Interviewer: The target is a carrier domain-containing protein from Pseudomonadota, with this sequence: MNENTVGTHTIDEIILIISEVLQLSDRVRQRMTAETQLLGAVPEFDSMAVVSVITALEEHYGFVIDDDEVEASTFETVGSLVDFVNGKLL

The starting design is an 83-residue minibinder: SNRGLLEVLLLLYIIAVERMEEAGEPPKITVEEVESLIEAAAERLDKAKFKDKKERRRAIEAIVEYVNRLIFNGDADEDDDDQ

Co-folded model of the target and the binder:
């Protein structure tokens, strides 16, 4: 009961977080999938966005992300970010 | 370490500079200058004493804002009192 459900609901939550931080339109948000590329592919996903997304994830899920826990592959796709978050939630 | 948030930020800045050059809107600083700034920032962050990770994250946000301004405005090499 107290632990969040891991899996498909996490991807929807992360898509919403990304969309809010980047101020993406509903049309763009609705097209996002686990295969959607982020780092290097979405112009809005810049250096400021990465820091903001990390902060939003920490606030939403209640965990702490150390700066050394992330790398370029973490932000490669929506799916890779979901996998990272799932790892934090165990 | 060769990993971490600062490496992600550096990669993103390099991409941004390259996109500006391709778009015909050259940035005010070079990729080499961005690399130097990030390396200097990393050293300062490693030496700094932060009360918690939130304070460290705020310092990183300030660095990001500063580098963004340099890319678009190209602050002068000397101290400039005029903005």
């Amino acid at each position: 009961m107290n632990e969040n459900t891991v899996g498909t609901h996490t991807i929807d939550e992360i898509i919403l977080i990304i969309s809010e931080v980047l101020q993406l339109s509903d049309r763009v948000r609705q097209r996002m999938t686990a295969e959607t590329q982020l780092l290097g592919a979405v112009p809005e996903f810049d250096s400021m966005a990465v820091v903001s997304v990390i902060t939003a994830l920490e606030e939403h899920y209640g965990f702490v992300i150390d700066d050394d826990e992330v790398e370029a592959s973490t932000f490669e796709t929506v799916g890779s970010l979901v996998d990272f978050v799932n790892g934090k939630l165990l | 370490s060769n990993r971490g948030l600062l490496e992600v930020l550096l990669l993103l800045y390099i991409i941004a500079v390259e996109r500006m050059e391709e778009a015909g809107e050259p940035p005010k600083i070079t990729v080499e200058e961005v690399e130097s700034l990030i390396e200097a920032a990393a050293e300062r962050l490693d030496k700094a004493k932060f009360k918690d990770k939130k304070e460290r994250r705020r310092a990183i946000e300030a660095i990001v804002e500063y580098v963004n301004r340099l890319i678009f405005n190209g602050d002068a090499d000397e101290d400039d009192d005029d903005q």

Where do they meet?

Designer: The structures and binding effects here all come from assessing computer-generated interfaces, with nothing measured. The site combines an exposed, largely nonpolar helix, including target S47, M48, V50, V51 and I54, with an acidic patch around target E58, D66, D67 and D68.

The binder's first helix lays L5, V8, L9, L11, L12 and Y13 across the site, and its R19 hydrogen-bonds to the backbone of target G40. From the third helix, binder K53, R56 and R57 reach the acids, while E61, V64 and E65 rest on the target's helix.

Interviewer: The opening round is R57E, in that third helix. How does it change binding?

Designer: It erodes predicted binding severely. Binder R57 forms salt bridges with target E58 and D67, hydrogen-bonds to the backbone of I65 and touches V51. The mutant has no reliable docked arrangement. Glutamate probably fails because it puts negative charge between acids and cannot donate that hydrogen bond. The starting design remains the baseline.

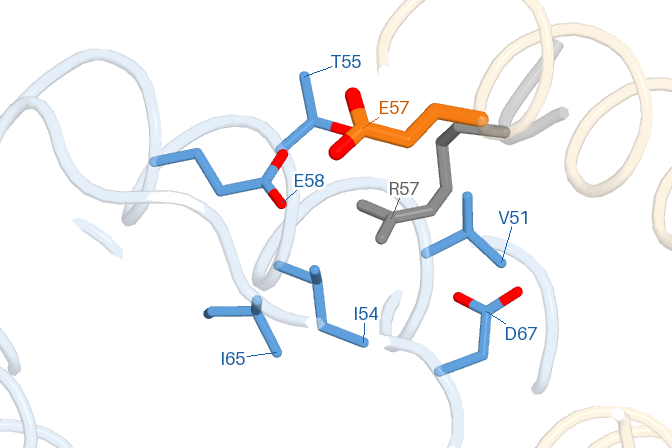
R57E laid onto the earlier design's pose near target E58, I65 and D67, with the old side chain gray, the new one orange and target residues blue. Throughout, dashed lines are the polar contacts of just the one model drawn; the text counts only contacts that most of the models share.

Interviewer: Does E61R, a turn further along, disrupt association?

Designer: No, the model has it promoting association. Binder E61 lies against target V51, and arginine keeps that contact while also reaching M48. Its long stem may cover this nonpolar surface better, and its charge should suit an acidic target. E61R joins the baseline.

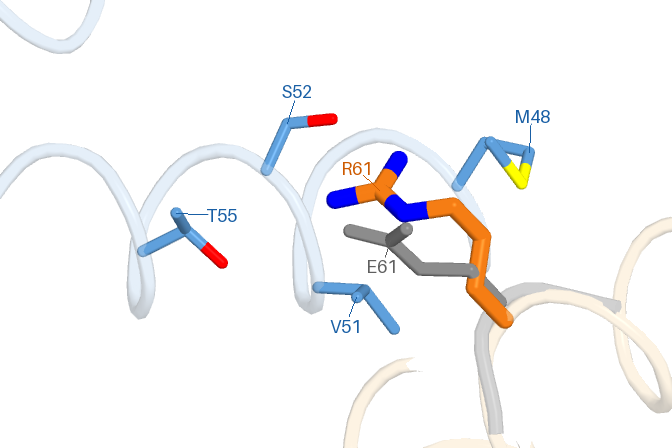
E61R beside target M48, V51, S52 and T55.

Interviewer: Which way does affinity move with G4Q and R56A together?

Designer: Sharply downward in the prediction. Binder G4, early in the first helix, only grazes target D67, D68 and V70, while R56 has a salt bridge to D67. Alanine cannot make that bridge, and glutamine adds bulk, but the pair yields no dependable pose and I can't divide the blame. Both are dropped.

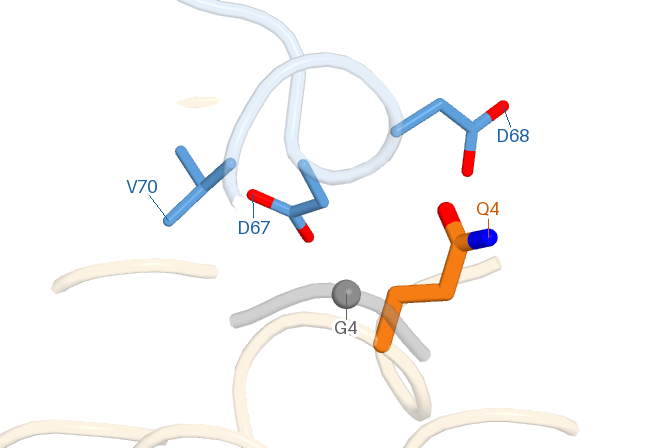
G4Q with target D67, D68 and V70.

Interviewer: What does L11I do to binding?

Designer: It leaves predicted binding about as is. Binder L11 rests on target L39, whereas isoleucine only brushes L39 and A72. That suggests close packing here matters little. The baseline keeps leucine.

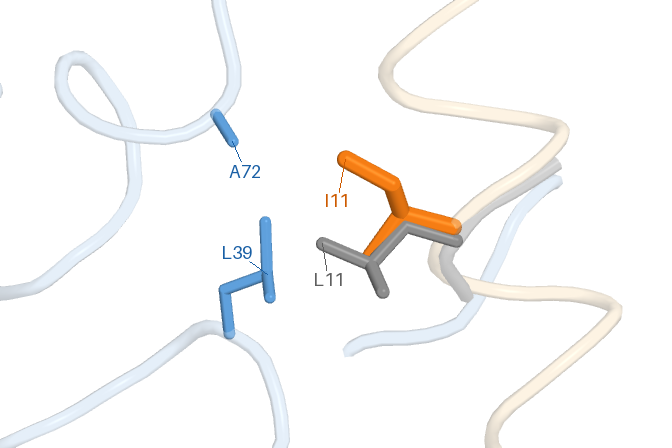
L11I near target L39 and A72.

Interviewer: Do S1H and L9Y disrupt association?

Designer: Yes, it is predicted to be badly disrupted. Binder S1, at the chain's tip, hardly meets target D68. L9 sits against target S47 and V50, with its backbone hydrogen-bonded to S47. The mutant finds no convincing placement. I suspect tyrosine is too large for that close fit, though the histidine could contribute. Neither stays.

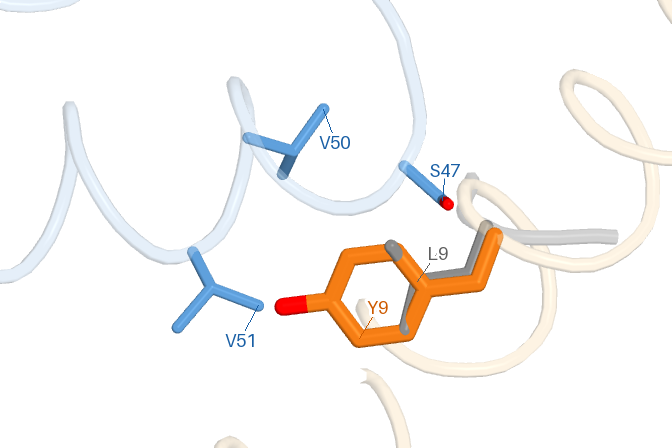
L9Y with target S47, V50 and V51.

Interviewer: Where does affinity go with G4K?

Designer: Upward, as modelled. Lysine settles against target D68, which glycine only skims. No salt bridge appears, but a positive charge near the acidic loop plausibly helps, and lysine generally favors a helix more than glycine does. The gain comes even though binder V8 loses target V50 and binder L11 loses target L39. G4K is carried forward.

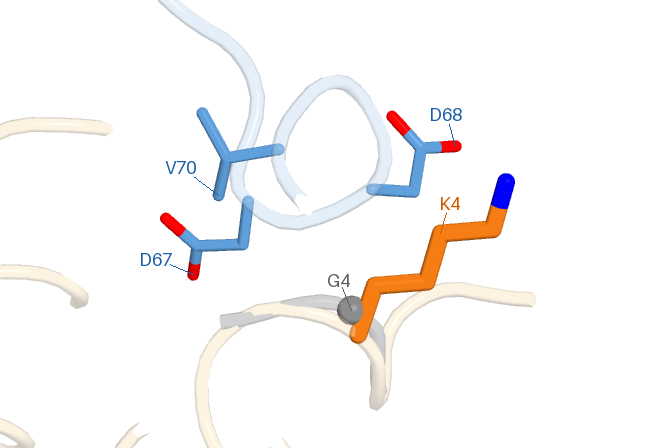
G4K beside target D67, D68 and V70.

Interviewer: How do A42R, A48K and K53H together affect binding?

Designer: They boost predicted binding. Binder position 42, in the second helix, and position 48, in the following loop, have no lasting contact with the target before or after. At 53, histidine keeps lysine's packing on target V64, gives up the salt bridge to D66 and hydrogen-bonds to E58. That exchange may help, as may the added positive charge elsewhere, but this round can't separate them. All three enter the baseline.

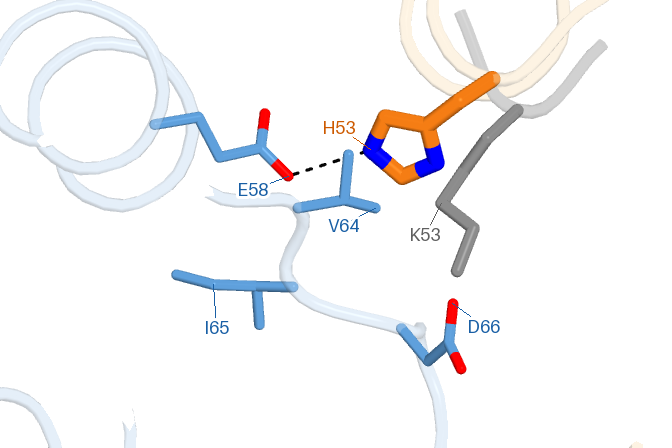
K53H among target E58, V64, I65 and D66.

Interviewer: Do V8W and R19M, both in the first helix, disrupt association?

Designer: Yes, heavily, according to the model. In the baseline, binder V8 contacts target E71. Tryptophan spreads over L39, V50, E71, A72 and F75, while methionine at binder 19 loses the hydrogen bond to target G40. Binder L5 also loses its backbone bond to target D67 and its contact with V70, and binder L9 leaves target V51.

New contacts from binder H53 to the target's I65 backbone and binder N68 to target M48 don't compensate. The large ring may pry the helix out of position, or the missing arginine may cost more. Both mutations are discarded.

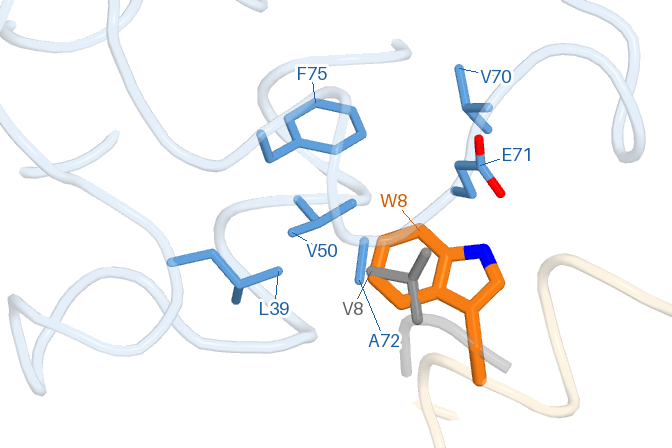
V8W with target L39, V50, V70, E71, A72 and F75.

Interviewer: Which way does H53M move affinity?

Designer: Downward, by the calculation. Methionine lies on target V64 and D66, and binder R57 picks up target V51, but the hydrogen bond to target E58 is gone. I infer that histidine's polar contact is worth more than the extra packing. H53 stays.

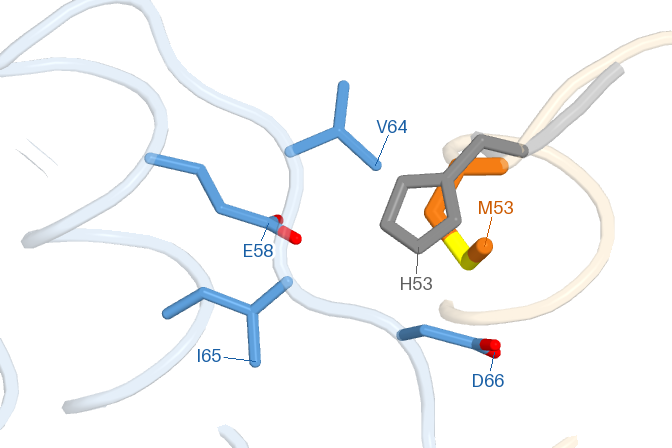
H53M near target E58, V64, I65 and D66.

Interviewer: And the effect of R56K on binding?

Designer: Essentially none is predicted. Lysine preserves the salt bridge to target D67 and packs against it, and binder R61 regains a contact with target M48 that had lapsed. The two basic side chains seem interchangeable here, and the baseline retains arginine.

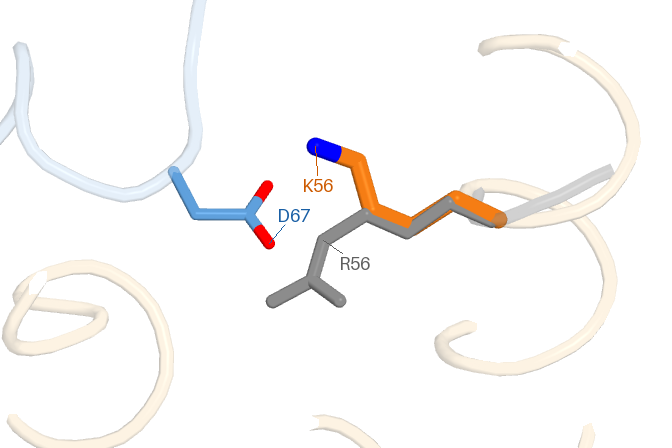
R56K beside target D67.

Interviewer: Is association disrupted by R57Q with N68V?

Designer: Yes, the predicted loss is large. Binder N68, later in the third helix, makes only glancing contact with target M48, while R57 ties together target E58, D67 and the I65 backbone. No trustworthy pose emerges. Glutamine is shorter and cannot form salt bridges, so the R57E result makes it the likelier cause, though valine isn't cleared. The baseline is unchanged.

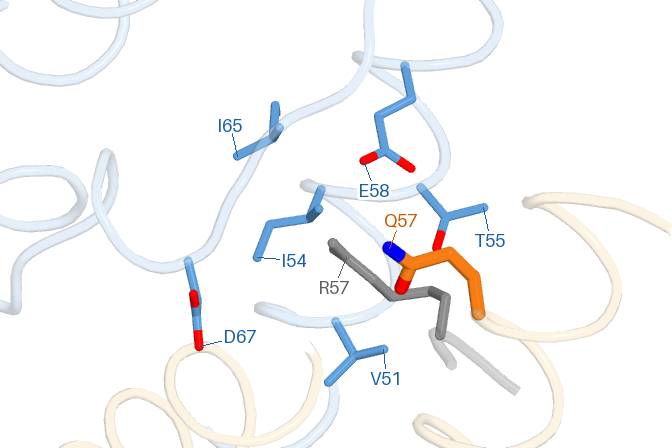
R57Q with target E58, I65 and D67.

Interviewer: What direction does affinity take with Y13P?

Designer: Steeply downward in the model. Binder Y13 leans on target S47, which proline scarcely reaches. Proline also lacks the backbone NH a helix needs, so it may distort the segment carrying binder L9 and L12. Added contacts from binder V8 to target A72 and binder R61 to target M48 don't rescue it. Tyrosine remains.

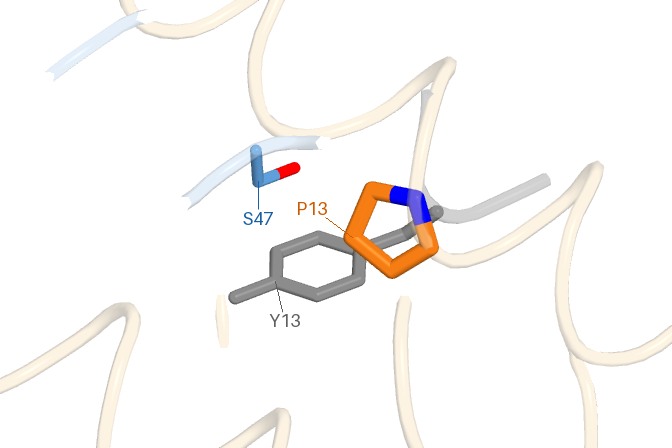
Y13P next to target S47.

Interviewer: How do L5N and H53R change binding?

Designer: They greatly erode predicted binding, leaving no well-defined complex. Binder L5 nestles against target I54, D67 and V70, with a backbone-to-backbone hydrogen bond to D67. Asparagine would put a polar group on that largely greasy patch, and arginine might not reproduce binder H53's fit against target E58 and V64. Either could be responsible, and neither is kept.

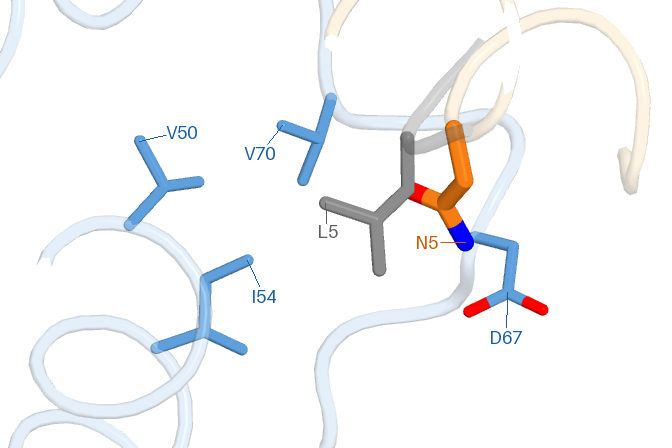
L5N among target V50, I54, D67 and V70.

Interviewer: Does I15V, in the first helix, disrupt association?

Designer: Yes, it is expected to weaken. Binder I15 just brushes target L39 and G40, and the shorter valine makes no persistent contact. So faint a contact doesn't explain the result well. Isoleucine stays.

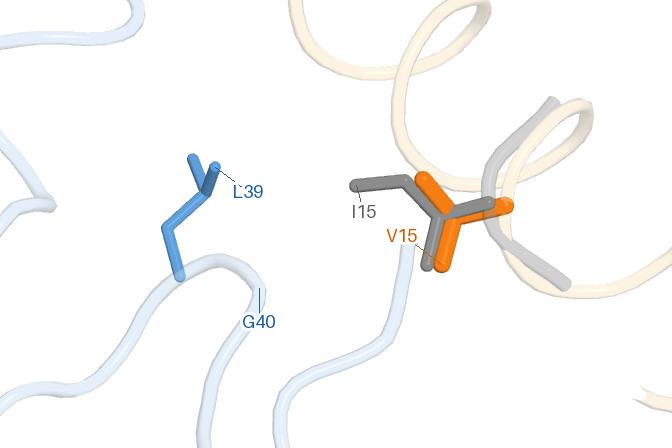
I15V near target L39 and G40.

Interviewer: Where does affinity go with H53K and R61E, which restore the starting residues?

Designer: Far downward, as computed. Lysine keeps target V64 but loses the hydrogen bond to E58. Glutamate keeps target V51 but loses a hydrogen bond that R61 makes to target S52 in this baseline. Binder R57 trades the target's I65 backbone for T55, and binder L9 loses target V51. This agrees with the earlier gains at these positions, without showing each one's share. H53 and R61 remain.

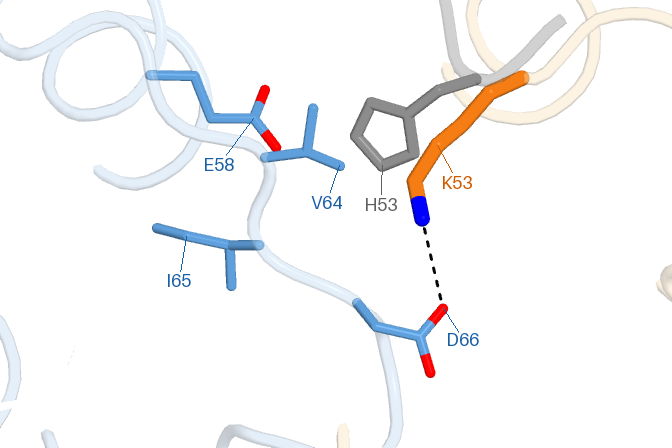
H53K with target E58, V64, I65 and D66.

Interviewer: What happens to binding when L11I is paired with R56Q?

Designer: It gets a predicted boost. Both leucine and isoleucine at binder 11 only skim target L39 and A72 here. Glutamine at 56 gives up the salt bridge to target D67, but binder R3 now forms one, and binder K4 gains a backbone-to-backbone hydrogen bond to D67. Binder L9 loses target V51, and binder L12 loses target L39.

Perhaps withdrawing R56 lets the binder's N-terminal end engage the acidic loop. L11I alone made little difference on an earlier baseline, but R56Q is never seen alone, so the credit belongs to the pair. Both are carried forward.

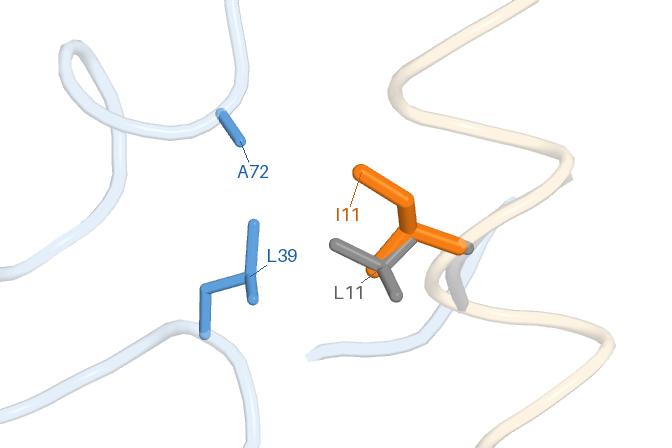
L11I beside target L39 and A72.

Interviewer: Which design comes out best overall?

Designer: That one, carrying G4K, L11I, A42R, A48K, K53H, R56Q and E61R. Its interface is modelled with confidence, and its predicted binding is far better than the start's. Its sequence is: SNRKLLEVLLILYIIAVERMEEAGEPPKITVEEVESLIEAARERLDKKKFKDHKEQRRAIRAIVEYVNRLIFNGDADEDDDDQ

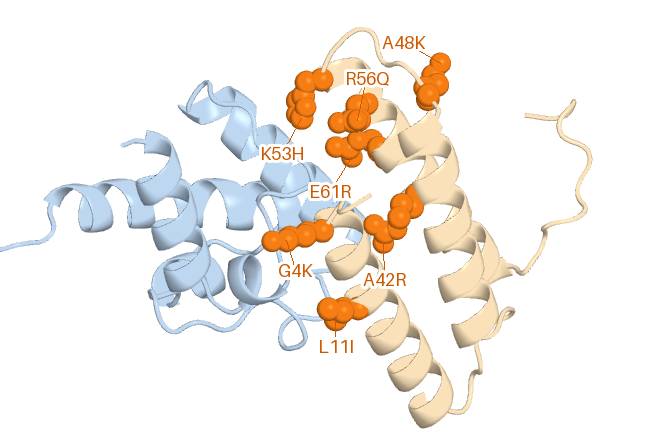
The whole final complex, with the target pale blue, the binder pale orange and side chains that differ from the start as orange spheres.

Interviewer: So what does this target want from a binder?

Designer: The predictions favor an unbroken first helix with moderately sized nonpolar side chains at binder 5, 8, 9 and 12, covering target V50, I54, V70 and F75. They also favor keeping binder Y13 on target S47, isoleucine at 15, and R19 by the target's G40 backbone. Position 11 accepts leucine or isoleucine.

At the acidic patch, they favor arginine at binder 57, bridging target E58 and D67, histidine at 53 for target E58, and lysine at 4 beside target D68. Binder 56 need not be charged when R3 pairs with target D67. Arginine at binder 61 suits target M48, V51 and S52, with binder V64 and E65 also covering M48.

They argue against acids at binder 57 or 61, methionine at 53 and proline at 13. Large aromatics at 8 or 9 and a polar residue at 5 also look risky, though each appears only alongside another mutation.